Side-chain replacements in a nanobody against a Cupriavidus protein

A leucine on a loop of the target stood out in this binding site, because both CDR2 and CDR3 of the nanobody leaned against it. The target was a carboxypeptidase regulatory-like domain-containing protein from Cupriavidus. Every structure and every change in binding described here was computed, not measured.

Target sequence: MHDSKVMRTAAAALVLATAPLLHAQALAAHPKPPEIHQSSGVRYVSGGIGREAVRQMQSIAGQFNVRLSFQDPSEGRPVSGVMLILANEKGKRLLRLVTDGPLAYLKLPHGSYYLTVIYQGADHEQWITAEDEPMDLTFLFNLIDLEQYWLQAGTHTPQYPTPT

Starting nanobody: EVQLLESGGGEVQPGGSLRLSCAASGFTFSKEHMSWYRQAPGKQREWVSVILYDGSTKYAESVKGRFTISRDNAKNTLYLQMSSLRAEDTAVYYCAKLTGSGRAIVPSYWGQGTLVTVKP

Backbone model:
Amino acid sequence: MHDSKVMRTAAAALVLATAPLLHAQALAAHPKPPEIHQSSGVRYVSGGIGREAVRQMQSIAGQFNVRLSFQDPSEGRPVSGVMLILANEKGKRLLRLVTDGPLAYLKLPHGSYYLTVIYQGADHEQWITAEDEPMDLTFLFNLIDLEQYWLQAGTHTPQYPTPT
Amino acid sequence: EVQLLESGGGEVQPGGSLRLSCAASGFTFSKEHMSWYRQAPGKQREWVSVILYDGSTKYAESVKGRFTISRDNAKNTLYLQMSSLRAEDTAVYYCAKLTGSGRAIVPSYWGQGTLVTVKP
Repeated sequence: MHDSKVMRTAAAALVLATAPLLHAQALAAHPKPPEIHQSSGVRYVSGGIGREAVRQMQSIAGQFNVRLSFQDPSEGRPVSGVMLILANEKGKRLLRLVTDGPLAYLKLPHGSYYLTVIYQGADHEQWITAEDEPMDLTFLFNLIDLEQYWLQAGTHTPQYPTPT
Repeated sequence: EVQLLESGGGEVQPGGSLRLSCAASGFTFSKEHMSWYRQAPGKQREWVSVILYDGSTKYAESVKGRFTISRDNAKNTLYLQMSSLRAEDTAVYYCAKLTGSGRAIVPSYWGQGTLVTVKP
């Protein structure tokens, strides 16, 4: 199920992806349009590395009702490689996506969903409600030195409800 | 109840300046990280700047050198000084209270926004 996203074996993936790796090198010179995918009734797309790629994502943003962005203010490069896991209110996983850039857009049927975001060992979970009005969610990573934060005061974080 | 109220938006010529304010209540302002976001019509809301509770600041590349975020903990007020404004800065600007721990921090509360229009 996740083999297209999780297939990371260097030798096998490189051999199977010889043409895609050559495409990726060519894409560094000529960014290609974002590809919209579908899984379990969720349309999704990720991208936004570079000014033209951002413009292309912006041009399609209106087709999506959950729009995520990822920022690392301490890092000069665009964030990518964020793992997104989406489940419906009954706990069934609908999507597992590793982002291709700092933007990820989802088109969800109306309803409640549980979103998990994982980046470099940091994770965040929350309920979201999908409606016609777009919801824009932004994640800021690495603002606080975690070791210094724990040494100063320990962690006091609001708890988000999890589905039961 | 957390409340955030932005003000100071308006129309300005290119190259002009504006100062936005955000009056905060319902939480211990001095212990929270605060941020500005903006949203142009039809586009995704984007991060502009953050100020941590210790006063340290970070900026999006598109505003670095032109915008200055600051806070007055005695007045429970967040500010954004904007200068050298450009047409692409036209947006509704939102004040946000951040929450989270570790290395993933997110907005938890938003204001209603204040409109900034940079006219040609």

Numbering runs sequentially along each chain, without an antibody scheme. That leucine, target Leu143, touched binder Val50, Leu52 and Ile105. CDR3 ran alongside a target strand, forming backbone hydrogen bonds with target Leu140 and Asn142, while the framework met target Arg67, Tyr105, Asp136 and Thr138. Each step made replacements in the incumbent, the best design up to that point.

Step 1 was S101H, at a CDR3 serine with no steady hold on the target. The modelled interface was likely as good as the incumbent's. Histidine found no lasting partner either, which probably explained the indifference, and serine stayed.

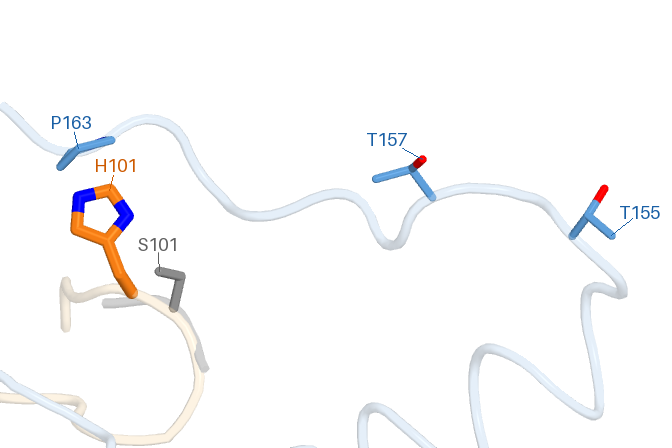
S101H near target Thr155, Thr157 and Pro163, with the old side chain gray, the new one orange and target residues blue. These views use one predicted model apiece and draw its polar contacts as dashes; a bond that most other predictions lack is treated as absent in the text.

Step 2, V50M, replaced the CDR2 valine that rested against target Leu143. The prediction was a probable impairment. The variant could not be placed reliably on the target, so valine was kept. Methionine is also hydrophobic, but its longer chain may have fitted poorly in a space suited to a compact residue.

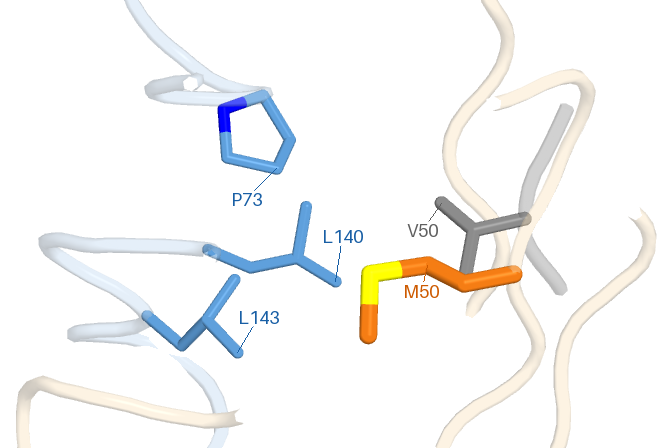
V50M with target Pro73, Leu140 and Leu143.

Step 3, K58Y, changed a CDR2 lysine that lay against target Pro73. The replacement was predicted to boost binding, and this variant became the incumbent. Tyrosine kept the proline contact and also reached target Leu143, while the binder shifted and its Gln44 lost a hydrogen bond to the backbone of target Leu68. An aromatic ring plausibly covered these nonpolar side chains better than a flexible, charged lysine could.

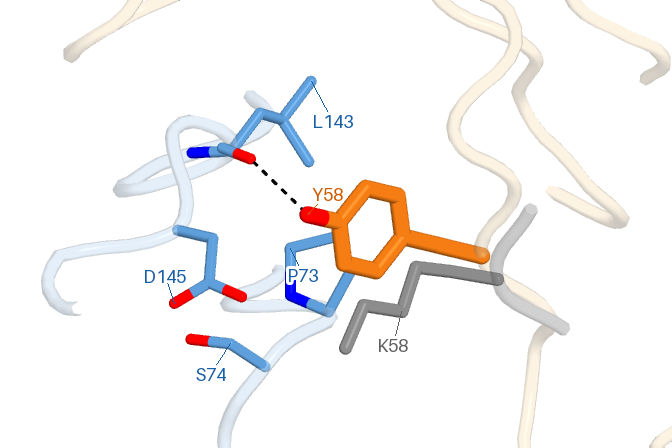
K58Y with target Pro73, Ser74, Leu143 and Asp145.

Step 4 was V50F/V106T. Binder Val50 now only grazed target Leu140, and Val106 in CDR3 sat against target His124 and Phe139. The variant was predicted to be strongly affinity-lowering, and no dependable complex emerged. Extra bulk at position 50 or a polar hydroxyl beside the target's rings could have been responsible, but the pair did not separate these possibilities.

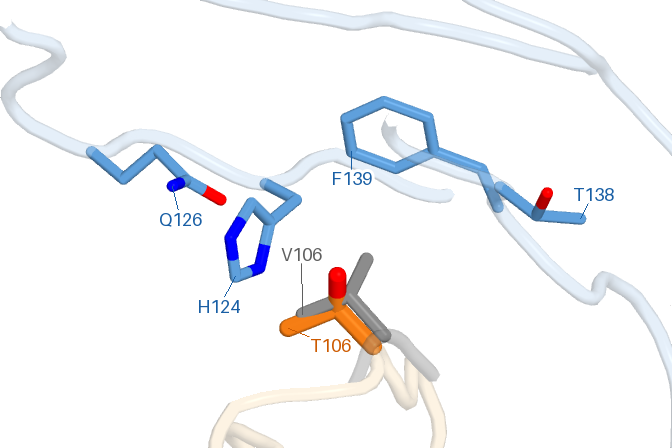
V106T laid onto the earlier design's pose, with target His124, Thr138 and Phe139.

Step 5 combined K31H/L52I/Y53W across CDR1 and CDR2. Of the old residues, only Leu52 had a steady partner, target Leu143. The computed interface was likely far worse than the incumbent's. With the binder's position uncertain, there were no contacts to explain the loss or single out a replacement, and all were dropped.

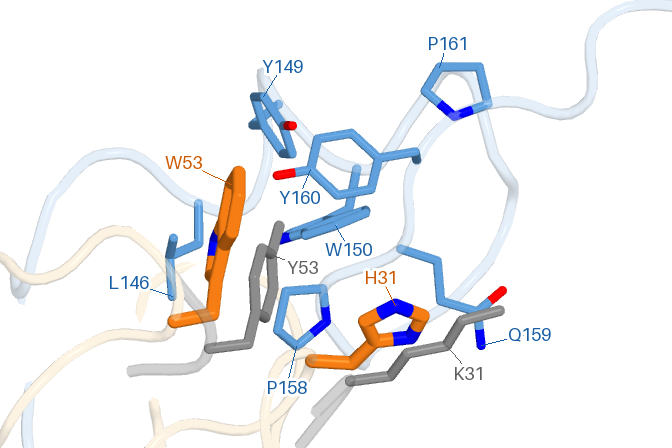
Y53W and K31H with target Leu146, Tyr149, Trp150 and Tyr160.

Step 6 was Y53M/R103H/A104I. Binder Tyr53 had no steady contact, Arg103 touched target Ala122 and paired through its backbone with Asn142, and Ala104 met target Phe141. The model indicated a probable improvement, and the whole set was carried forward.

His103 kept the backbone bond and lay against target Ala122, Asn142 and Asp145. Ile104 spread across target Ala122, Asp123, His124, Phe139 and Phe141, while Met53 remained unengaged. Fuller coverage of this largely nonpolar patch was a tempting explanation, but the step could not assign credit to any one replacement.

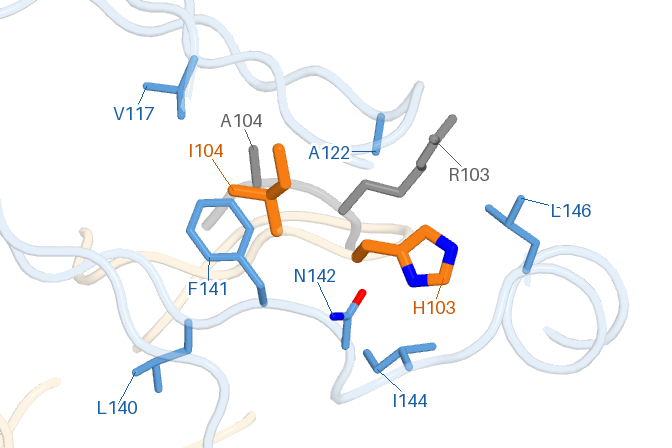
R103H and A104I with target Ala122, Phe141 and Asn142.

Step 7, I104R, replaced the isoleucine that now spanned the target's His124 and Phe139 strands. It was predicted to reduce binding sharply, and isoleucine stayed. No trustworthy arrangement of the complex was found. Arginine is long and its charge is costly to remove from water, so it probably suited the patch poorly.

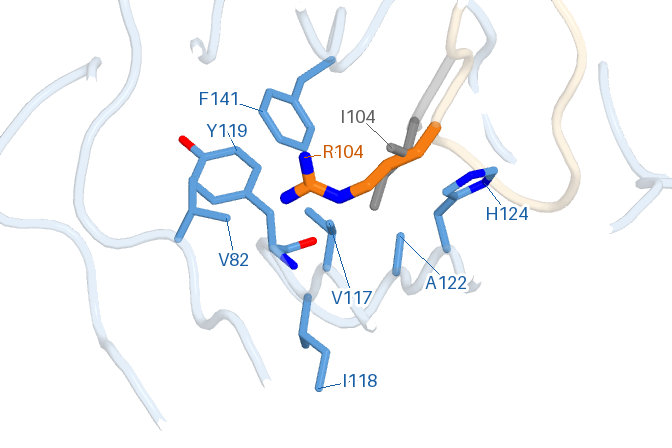
I104R laid onto the earlier design's pose, with target Val117, Ala122, His124 and Phe141.

Step 8, S101I/G102H, altered CDR3 residues that both brushed target Tyr149, with the glycine also skimming Ile144. The variant was computed to be affinity-preserving and was not adopted. Ile101 reached target Tyr160, and His102 made only glancing contact with target Ala122 and Ile144. The binder shifted, gaining some contacts and losing others, perhaps in an even trade.

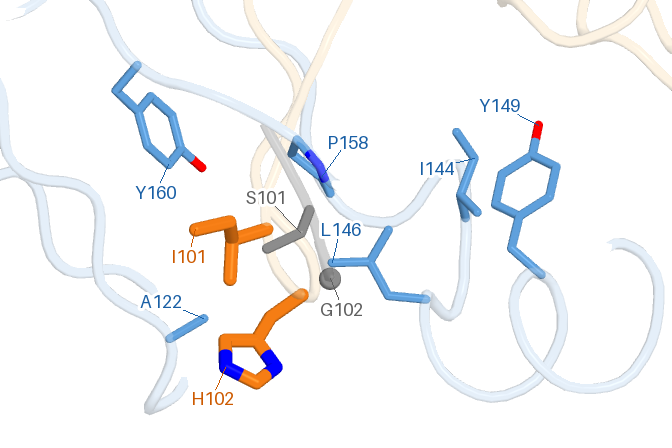
S101I and G102H with target Ala122, Ile144, Tyr149 and Tyr160.

Step 9 was E32Y/V50Y/P107S. Glu32 in CDR1 had no steady partner, Val50 rested on target Leu140, and Pro107 in CDR3 lightly touched target Leu137 and Thr138. The predicted interface was likely much poorer than that of the incumbent, which stood.

Tyr32 grazed target Pro158, Tyr50 met target Leu143 and Ile144, and Ser107 formed a backbone hydrogen bond with target Thr138. However, the binder moved, parting its His33 from target Ile144 and its Gln44 from target Tyr105. The new contacts may have come at the expense of more useful ones.

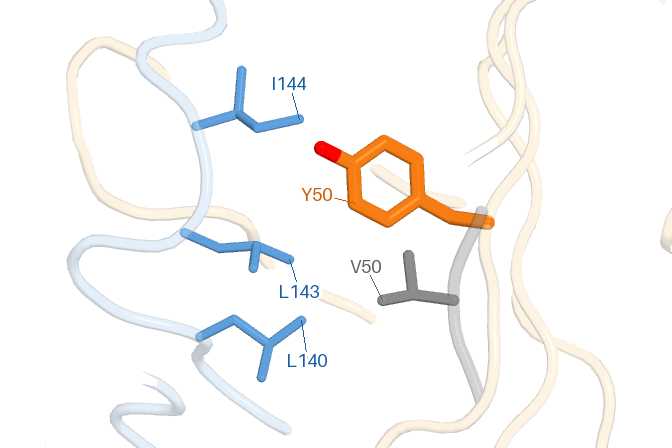
V50Y with target Leu140, Leu143 and Ile144.

Step 10 was S101I/H103R/I104K. Ser101 had skimmed target Tyr149, His103 had lain by target Ala122, Asn142 and Asp145, and Ile104 had covered the patch around target Phe141. The computation pointed to a probable severe impairment and gave no reliable complex. Ile101 and Arg103 had each been tolerated before, so suspicion fell on the charged Lys104, echoing I104R.

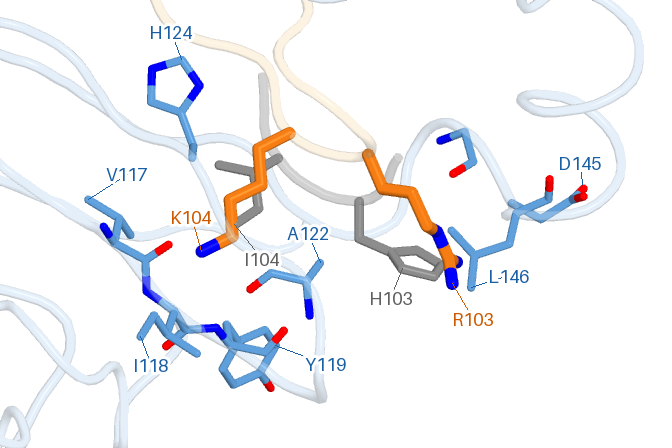
I104K and H103R laid onto the earlier design's pose, with target Val117, Ala122, His124 and Asp145.

Step 11, L98Y, changed a CDR3 leucine that scarcely reached target Leu140. It was predicted to reduce binding greatly, and leucine was retained. Tyrosine did press against Leu140, but the binder shifted, so that Val50 lost that same partner and Val106 lost target His124. The larger ring seemed to have displaced neighbouring contacts, a reminder that a light touch need not mean spare room.

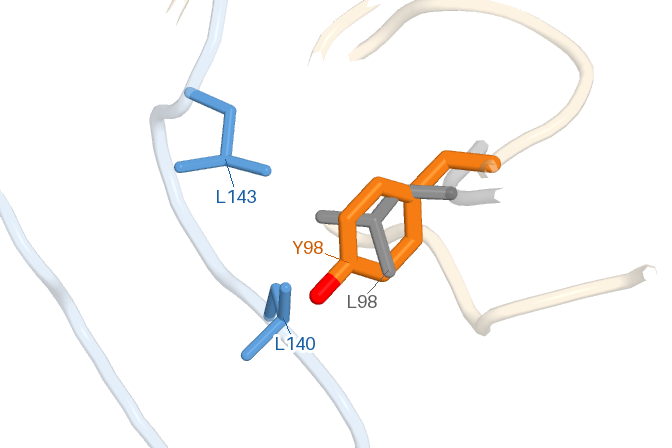
L98Y with target Leu140 and Leu143.

Step 12, K31R, exchanged a CDR1 lysine that had no steady target contact. The variant was expected to preserve affinity, and the incumbent remained. Arginine kept the positive charge and likewise engaged nothing, so the interface presumably felt little difference.

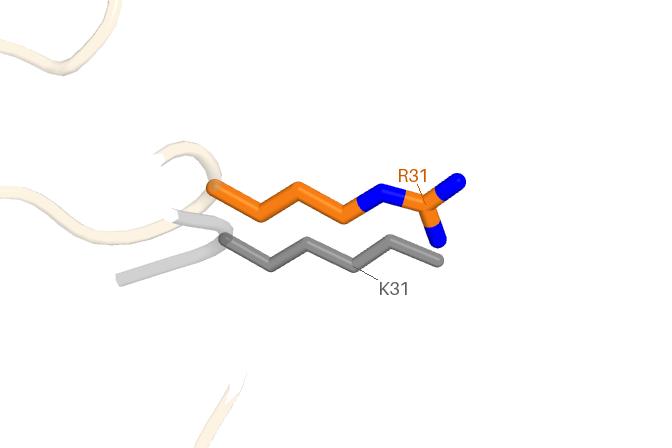
K31R, with no target residue close enough to be drawn.

Step 13 was G100T/S101M/P107Y, all in CDR3. The old residues made only faint contacts: Gly100 with target His124, Ser101 with target Tyr149, and Pro107 with target Leu137 and Thr138. The modelled interface was likely far inferior to the incumbent's.

The new side chains reached target Ile144, Tyr160 and Pro161, respectively, and binder Glu88 gained a salt bridge with target Arg51. In the shifted complex, though, His103 lost its backbone bond to target Asn142 and Ile104 left target Ala122. Glycine and proline strongly influence loop shape, so replacing both may have misaligned CDR3.

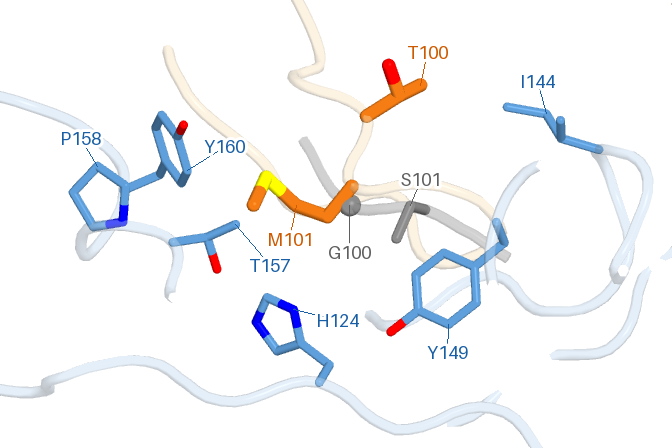
S101M and G100T with target His124, Ile144, Tyr149 and Tyr160.

Step 14, I104P, returned to the isoleucine lying across target His124, Phe139 and Phe141. A large impairment was the probable result in the model, which could not settle on a placement. Proline restricts the backbone and lacks an amide hydrogen. It may have distorted the stretch where binder residues 103 and 105 bonded to the target's backbone.

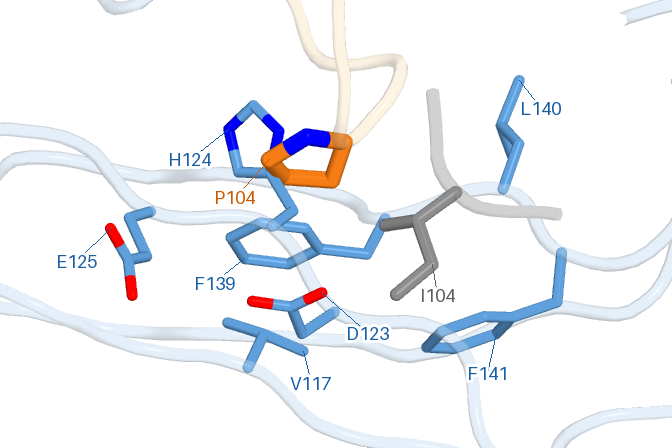
I104P laid onto the earlier design's pose, with target His124, Phe139, Leu140 and Phe141.

Step 15, I104A, restored the starting alanine over the same patch. It was predicted to leave binding essentially unaltered, and the incumbent kept isoleucine. Alanine touched only target Phe139 and Phe141, but hydrogen bonds appeared from binder Gln39 to target Asp136 and from binder Ser101 to target His124, possibly in compensation. Isoleucine's broad contact was therefore dispensable here, which weakened the idea that it alone had produced the gain in step 6.

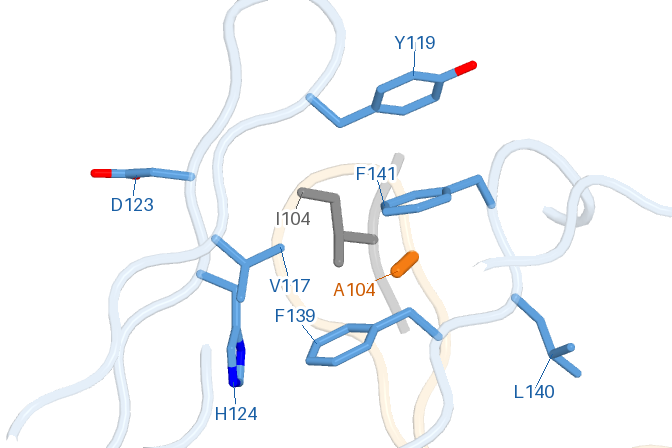
I104A with target His124, Phe139 and Phe141.

Step 16 was L52E/H103R. Leu52 had rested on target Leu143, and His103 on target Ala122, Asn142 and Asp145. The variant was predicted to be affinity-enhancing and became the incumbent.

Glu52 lay against target Leu143 and Ile144 and hydrogen-bonded to the latter's backbone. Arg103 kept the backbone pairing and added hydrogen bonds to target Gln120 and Asn142. The binder shifted, bringing its Lys31 onto target Trp150 while giving up some packing elsewhere. Long side chains with polar tips may have suited this loop by packing and bonding at once, although neither replacement was tested alone.

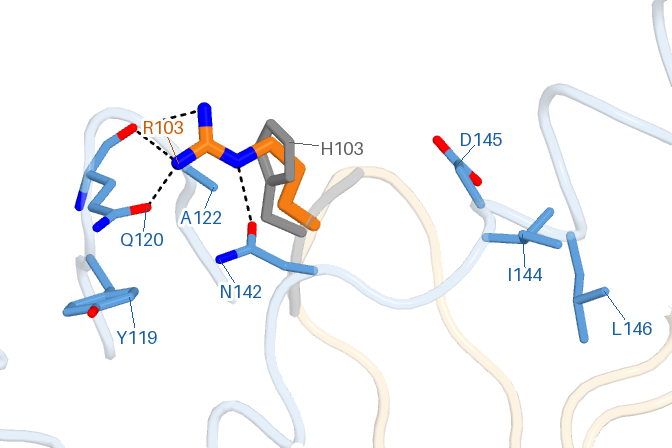
H103R with target Gln120, Ala122, Asn142 and Asp145.

Step 17, V106Y, replaced the valine beside target His124 and Phe139. The computed interface was likely better than the incumbent's, and tyrosine was carried forward. Its partners were the same, but its ring probably offered theirs a broader surface. Elsewhere, binder Gly102 gained a backbone bond with target Asn142, and Val50 and Tyr58 recovered target Leu140 and Leu143, respectively, though Lys31 lost its hydrogen bond to target Trp150.

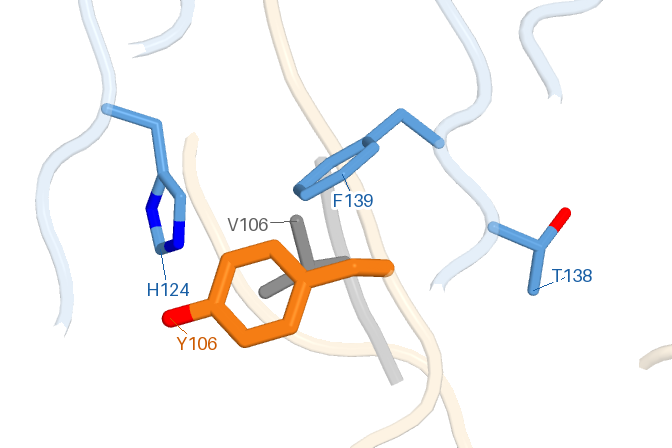
V106Y with target His124, Thr138 and Phe139.

Step 18 was H33M/M53V/I104D. His33 in CDR1 touched target Leu143, Ile144 and Leu146 and bonded to the Ile144 backbone. Met53 by now lay against the target helix at Leu146, Tyr149 and Trp150, and Ile104 covered its usual patch. The prediction was a probable major impairment, with no credible bound arrangement. A buried charge at 104, a lost hydrogen bond at 33 and a shorter reach at 53 could each have contributed.

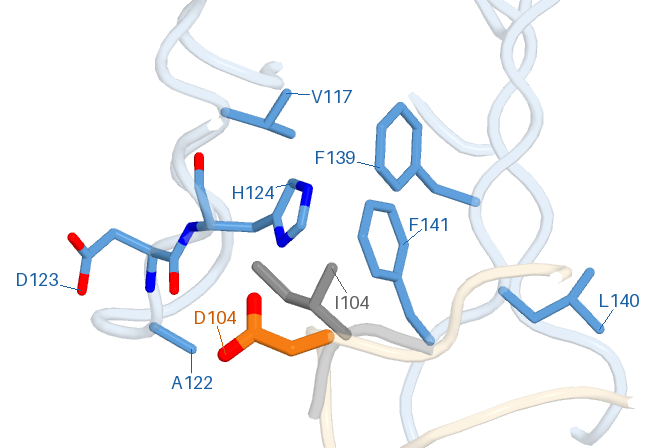
I104D laid onto the earlier design's pose, with target Ala122, His124, Phe139 and Phe141.

The best design overall was the incumbent from step 17, which differed from the start by L52E/Y53M/K58Y/A104I/V106Y, position 103 having returned to arginine. Its predicted binding ranked far above that of the start, and its interface was modelled with confidence.

Final nanobody: EVQLLESGGGEVQPGGSLRLSCAASGFTFSKEHMSWYRQAPGKQREWVSVIEMDGSTYYAESVKGRFTISRDNAKNTLYLQMSSLRAEDTAVYYCAKLTGSGRIIYPSYWGQGTLVTVKP

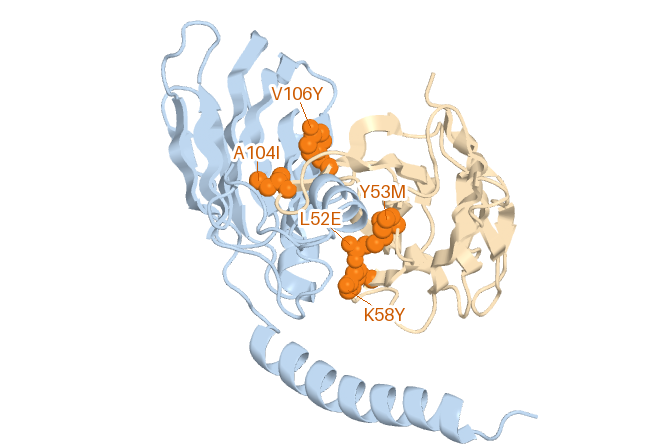
The whole final complex, with the target pale blue, the binder pale orange and side chains that differ from the start as orange spheres.

Taken together, the predictions favored a binder whose CDR3 backbone, at positions 102, 103 and 105, paired with the target between Leu140 and Leu143, supported by framework Tyr37, Gln39, Gln44, Arg45 and Trp47. The clearest side-chain preferences, each tested alone, were tyrosine at 58 against target Pro73 and Leu143, and tyrosine at 106 against target His124 and Phe139. Binder Glu52 and Arg103 were favored as a pair that hydrogen-bonded to the target's loops. Binder His33 and Met53 covered the stretch from target Leu143 to Trp150, although their separate contributions remained unknown.

The predictions also favored restraint: a compact valine at binder position 50, leucine over tyrosine at 98, and nonpolar alanine or isoleucine at 104. They disfavored larger residues at 50, charge or proline at 104 and, less certainly, the loss of Pro107, which was only ever replaced alongside other residues. Single replacements at 31 and 101 made little difference, and new contacts offered no predicted benefit when they came with a loosened CDR3 backbone pairing.